The starting design was a 94-residue minibinder that sat against a loop-rich surface of a K+ channel tetramerization domain-containing protein from Paramuricea clavata. Every structure and every change in binding described here was computed, not measured.

Target sequence: MDAGEVPNDVFIHLNVGGQKLISKRSTLCQVKDSFFASRFSGRWPEDRDKRDDDGAELFDDNPQFFVAIVNYLRAKKYATKENPALPPKVPKDQLDDFENFVEYLRLSDEIIPREKFNQHSPGVTLEEHSRVAVHDPDKAEHRYVLGQNIYREKTHSFRLELEMFKDHFWMFVGIMRNCVVPPNNKSRRWPGSYGWARGQRGQVWKDGSPTIDNALKNKTKQGDTVKLVLDCDAAKLSLHLSTGQQFHIEIPKSQTWRLHVNLLNPNDRLRIINE

Starting binder: GKKATLFAGDSVLEVDVDTLKNKDKDVVKAKYTLKNGESFDIFLPRSAFFNKKGKFDVTAESIANQLEAFDDEFIEELFSGSIDLDSLKDLYEE

The binder met the target mainly through its second helix and fourth strand. On the helix, N65 and Q66 made hydrogen bonds, E68 formed salt bridges with a basic patch of target K186, R188 and R189, and F70 lay against target Q200 and R201. On the strand, F43 rested on target H168 and P45 on target F169. From the binder's loops, D26 paired with target K166, K52 with target D138, and D72 with target R189. Each mutant was made by swapping binder residues in the current lead, the best design up to that point, and was compared with it.

The first mutant combined G37N and Q66Y. Binder G37, on the fourth strand, had no lasting contact with the target, while Q66 hydrogen-bonded to target N265. The pair appeared detrimental to predicted binding, and the starting design remained the current lead. The mutant could not be placed reliably on the target. A bulky tyrosine may have been unable to reproduce the glutamine's hydrogen bond, though neither swap was tested alone.

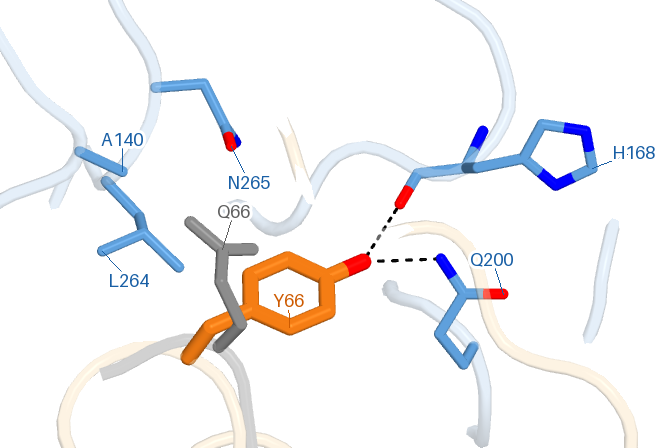
Q66Y near target A140, H168, Q200, L264 and N265, with the old side chain in gray, the new one in orange and target residues in blue. Each close-up shows one of several predicted models, with close polar atoms joined by dashes; the text follows the consensus of the predictions, so the two can differ.

G1M changed the binder's first residue, a loop glycine with no stable hold on the target. Carrying G1M, the modelled complex appeared far less stable than the current lead, and the swap was dropped. No dependable binding arrangement emerged, and the contacts did not explain the loss.

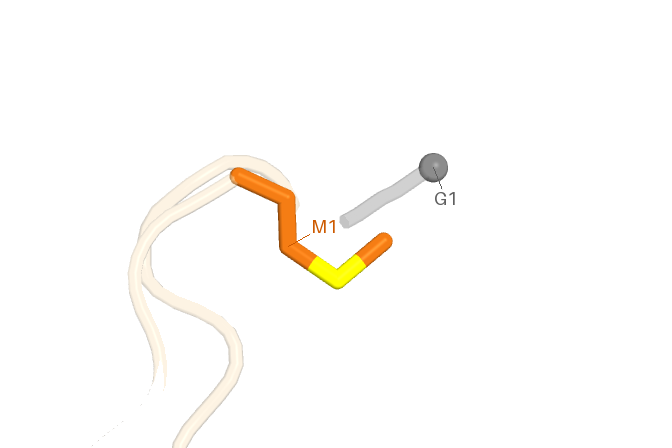
G1M, with the mutant laid onto the earlier design's pose and no target residue near enough to draw.

N65Y and E68L both fell on the second helix. Binder N65 hydrogen-bonded to the backbone of target A140 and touched target H142 and L264, while E68 paired with the basic patch. Together the swaps greatly weakened predicted affinity and were discarded. The mutant's position on the target was uncertain. Leucine cannot form salt bridges and tyrosine needs much more room than asparagine, so either could have been responsible.

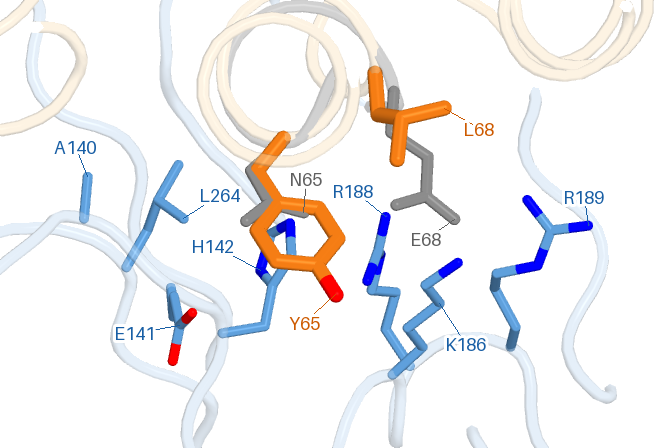
E68L and N65Y among target A140, E141, H142, K186, R188, R189 and L264.

The next mutant carried V27N and D72G. Binder V27, on the third strand, only grazed target D167 and H168, and D72, just past the second helix, had its salt bridge to target R189. The binder bearing both was predicted to engage the target more tightly, and it became the current lead. N27 now leaned on target F169, and G72 made a backbone hydrogen bond to target R189. Nearby, binder D71 gained a salt bridge to target R201, while E68 stopped resting against target R189. Glycine's flexibility may have let the end of the helix settle differently, but the gain belonged to the pair.

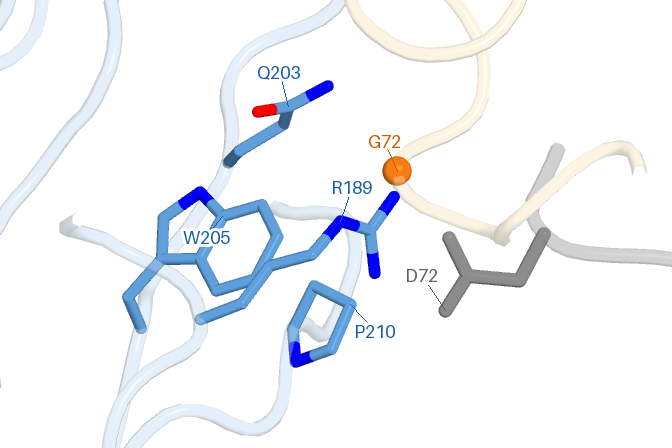
D72G near target R189, Q203, W205 and P210, with the old binder laid onto the new pose.

G72I and E73D then replaced that glycine, with its bond to target R189, and the neighboring glutamate, which brushed the same arginine. These swaps seemed not to matter for predicted binding and were not kept. I72 spread across target Q203, P210, T211 and I212, but binder D71 lost its salt bridge and D26 no longer nestled against target K166. The new contacts plausibly did no more than offset the losses.

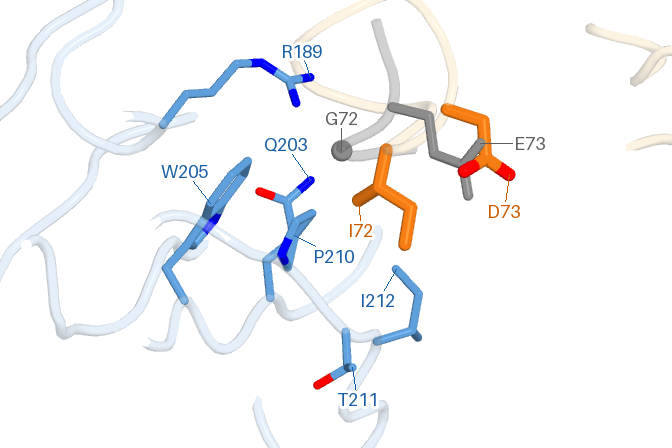
G72I and E73D beside target R189, Q203, W205, P210, T211 and I212.

E38K reversed the charge of a fourth-strand residue that had no regular partner on the target. It appeared inconsequential for computed binding, so the current lead stood. K38 found no partner either, although binder E68 again lay against target R189. Charge probably counted for little at a position outside the contact surface.

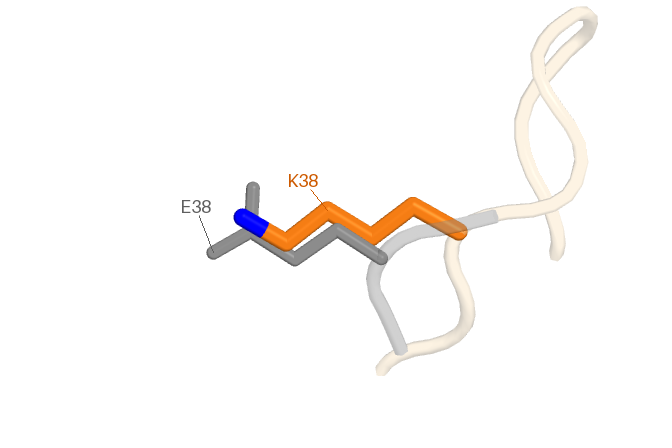
E38K, with no target residue close enough to be shown.

On the same strand, F40K was combined with L44R. Binder F40 lay against target R201, and L44 made glancing contact with target F169. With these swaps the modelled complex appeared far less stable than the current lead, which was retained. The prediction gave no trustworthy placement. An aromatic ring can sit favorably against an arginine, whereas lysine would be expected to repel it. Exchanging two hydrophobic residues for charged ones may also have unsettled the binder's own fold.

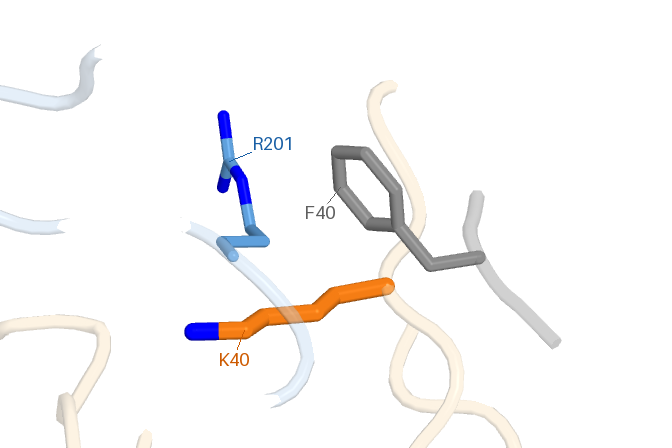
F40K beside target R201, with the mutant superposed on the earlier design's pose.

E68M altered the helix glutamate, which in the current lead formed a salt bridge with target K186. The swap sharply weakened predicted affinity and was set aside. No well-defined complex was obtained. Methionine has similar reach but no charge, which suggested that the target's basic patch needed the carboxylate itself.

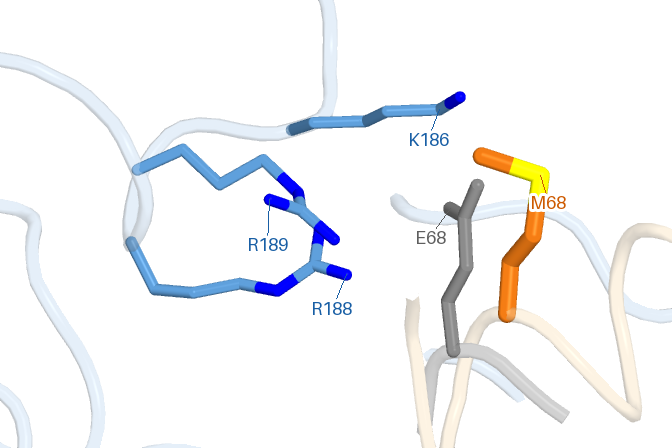
E68M facing target K186, R188 and R189.

One position along, A69I replaced an alanine that sat against target W170 and made a backbone hydrogen bond to target Q203. The binder bearing A69I was predicted to engage the target far less tightly than the current lead, and it went no further. Its contacts could not be read with confidence. The likely reason was crowding, since a branched isoleucine may not fit where a methyl group meets a tryptophan.

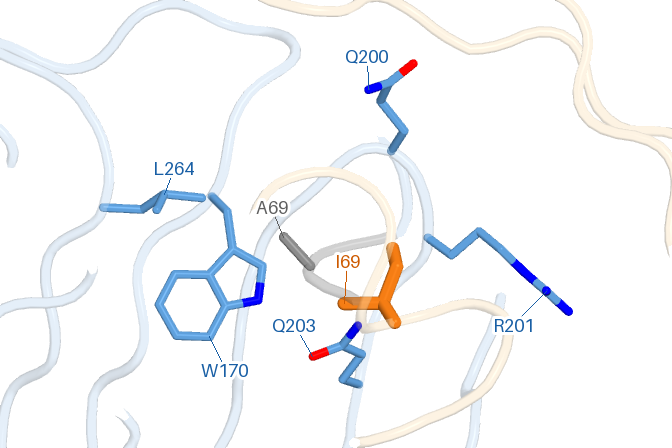
A69I among target W170, Q200, R201, Q203 and L264, with the mutant laid onto the earlier design's pose.

Another mutant joined L44F to G72E. Binder L44 had only skimmed target F169, while G72 held target R189 through a backbone hydrogen bond. The combination seemed to hurt predicted binding badly and was rejected. E72 nevertheless formed salt bridges with target R188 and R189 and touched target W205 and P210. F44 made no lasting contact, and binder D26 lost its close fit against target K166. These contacts did not account for so large a drop. The cost may have come from stiffening the loop or fitting a ring into the strand, and new salt bridges were evidently no guarantee of a better prediction.

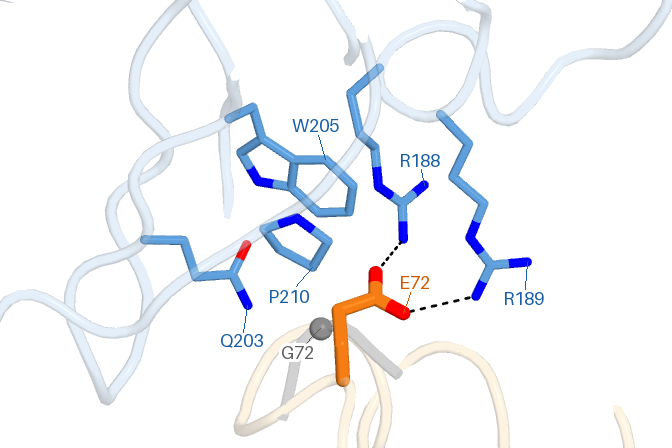
G72E with target R188, R189, Q203, W205 and P210.

D26W and F70Y were tried together. Binder D26 lay against target K166 and paired with its charge. F70 contacted target Q200 and R201 and made a backbone hydrogen bond to target Q203. The swaps appeared strongly detrimental to modelled binding, leaving the current lead in place. The mutant had no clear seat on the target. Tryptophan could not have kept the salt bridge, but this result could not divide the loss between the swaps.

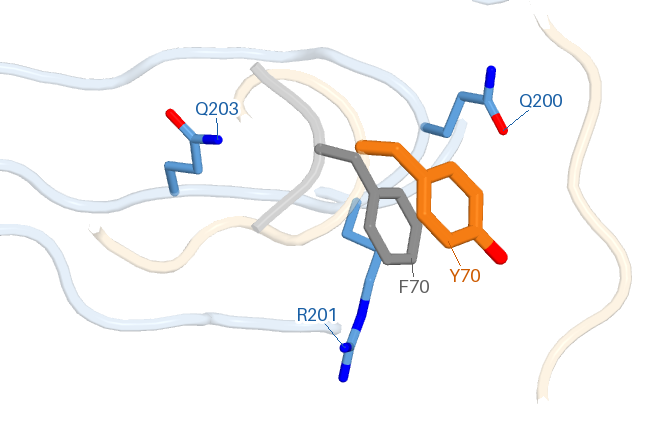
F70Y, from the double mutant, near target Q200, R201 and Q203.

E68K reversed the charge of the glutamate that paired with target K186. Carrying it, the computed complex appeared much less stable than the current lead, and the glutamate stayed. No reliable arrangement was found. A lysine facing target K186, R188 and R189 would presumably turn attraction into repulsion, in keeping with the poor predictions when uncharged residues occupied this position.

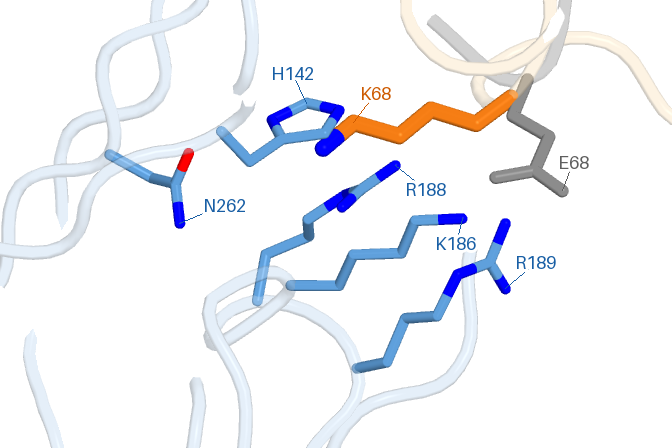
E68K near target H142, K186, R188, R189 and N262, with the mutant overlaid on the earlier design's pose.

F70Y was also made alone, changing the ring that rested on target Q200 and R201. It greatly weakened predicted affinity and was not adopted. The binder's placement was again uncertain. Tyrosine adds only a hydroxyl, so the site may have lacked either room or a hydrogen-bonding partner for it. Because this swap sufficed for a large loss, the earlier double mutant said little about D26W.

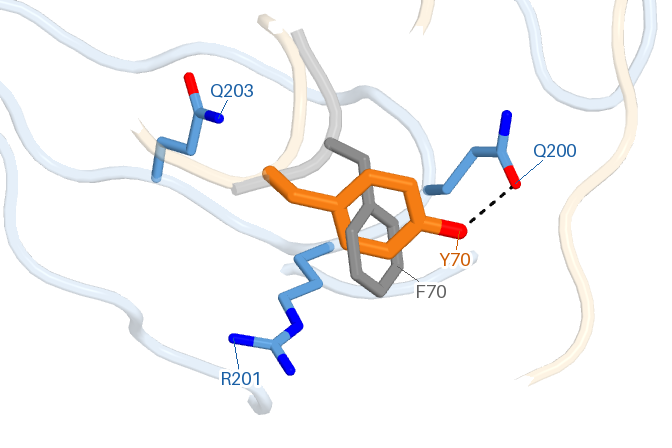
F70Y as a single swap, beside target Q200, R201 and Q203.

G72V returned to the loop glycine and its backbone bond to target R189. The binder bearing valine was predicted to engage the target less tightly than the current lead, so glycine remained. V72 touched target Q203, W205 and P210 but lacked that hydrogen bond, as isoleucine and glutamate had. Side chains here apparently traded the backbone bond for other contacts, and those mutants at best broke even.

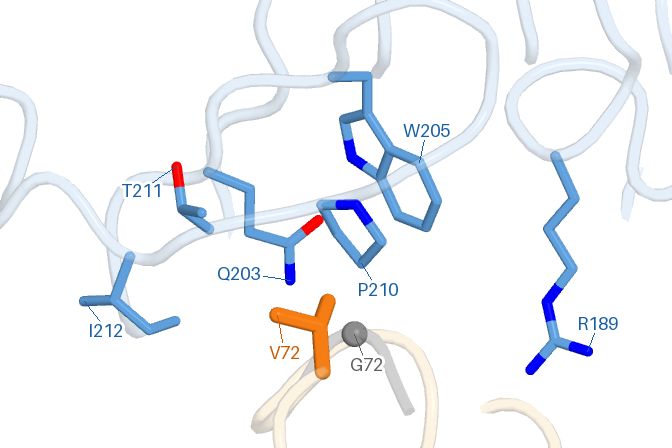
G72V among target R189, Q203, W205, P210, T211 and I212.

A30G removed a methyl group from a third-strand position with no persistent target contact. The swap seemed to help predicted binding, and this mutant became the current lead. G30 did not engage the target either, so the contacts left the gain unexplained. A subtle adjustment within the binder's sheet was one possibility.

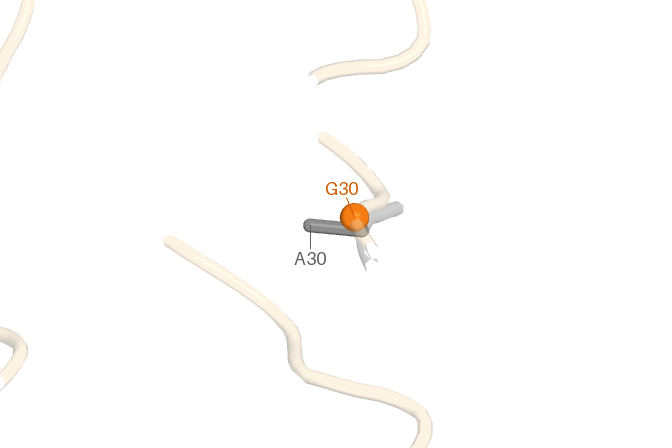
A30G, with no target residue within drawing distance.

S47P was next paired with D86E. Binder S47, in a loop, touched target P266, whereas D86, on the fourth helix, had no steady partner on the target. The pair appeared beneficial to predicted binding, and both swaps entered the current lead. P47 met target F169 as well as P266, while E86 stayed out of contact. In addition, binder N27 now rested on target H168, and P45 on target N265. Proline probably offered a nonpolar surface suited to the target's rings while steadying the loop, though its effect was not separated from that of D86E.

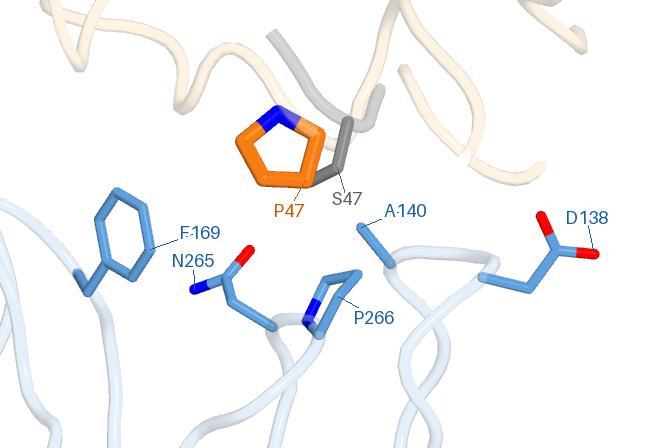
S47P near target D138, A140, F169, N265 and P266.

E68D and F79Y both involved the basic patch. In the current lead, E68 formed salt bridges with target K186, R188 and R189, and F79, on the third helix, leaned on target K186. Carrying both swaps, the modelled complex appeared about as stable as the current lead, which was kept. D68 retained the bridges to target R188 and R189 and still touched target K186. Y79 lost steady contact, and binder P47 left target F169. In exchange, binder K52 gained a salt bridge to target D138, and binder A69 and F70 gained backbone hydrogen bonds to target W170 and Q203, respectively. Aspartate was the only replacement at position 68 to keep the negative charge, which was probably why it was tolerated.

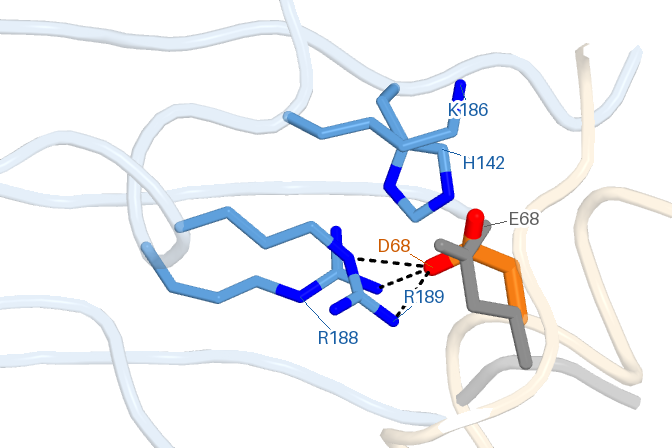
E68D facing target H142, K186, R188 and R189.

The best design overall carried V27N, A30G, S47P, D72G and D86E. It was predicted to bind far better than the starting design, and its interface was modelled with confidence.

Final binder: GKKATLFAGDSVLEVDVDTLKNKDKDNVKGKYTLKNGESFDIFLPRPAFFNKKGKFDVTAESIANQLEAFDGEFIEELFSGSIDLESLKDLYEE

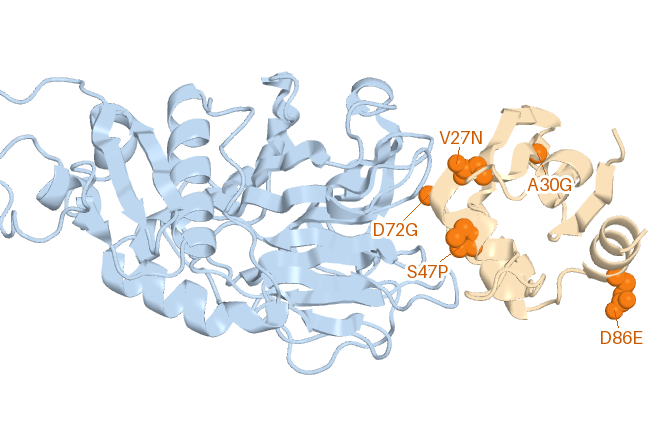
The whole final complex, with the target in pale blue, the binder in pale orange and side chains that differ from the start as orange spheres.

Against this target, the predictions favored a second helix with an acidic residue at 68 facing target K186, R188 and R189, a small alanine at 69 against target W170, and phenylalanine at 70 against target Q200 and R201. Binder N65 and Q66 supplied hydrogen bonds, and D71 and F40 both engaged target R201, although none of these was tested alone. Along target H168, F169 and P266, the best design presented the nonpolar rings of F43, P45 and P47, with N27 hydrogen-bonded to the backbone of target D167 and D26 paired with target K166. Glycine was favored at binder position 72, where it allowed a backbone bond to target R189, and at 30, for reasons the contacts did not reveal. The predictions argued against removing or reversing the charge at 68, adding bulk at 69 or a hydroxyl at 70, making 40 and 44 basic together, and giving up the glycine at 72 for extra side-chain contact.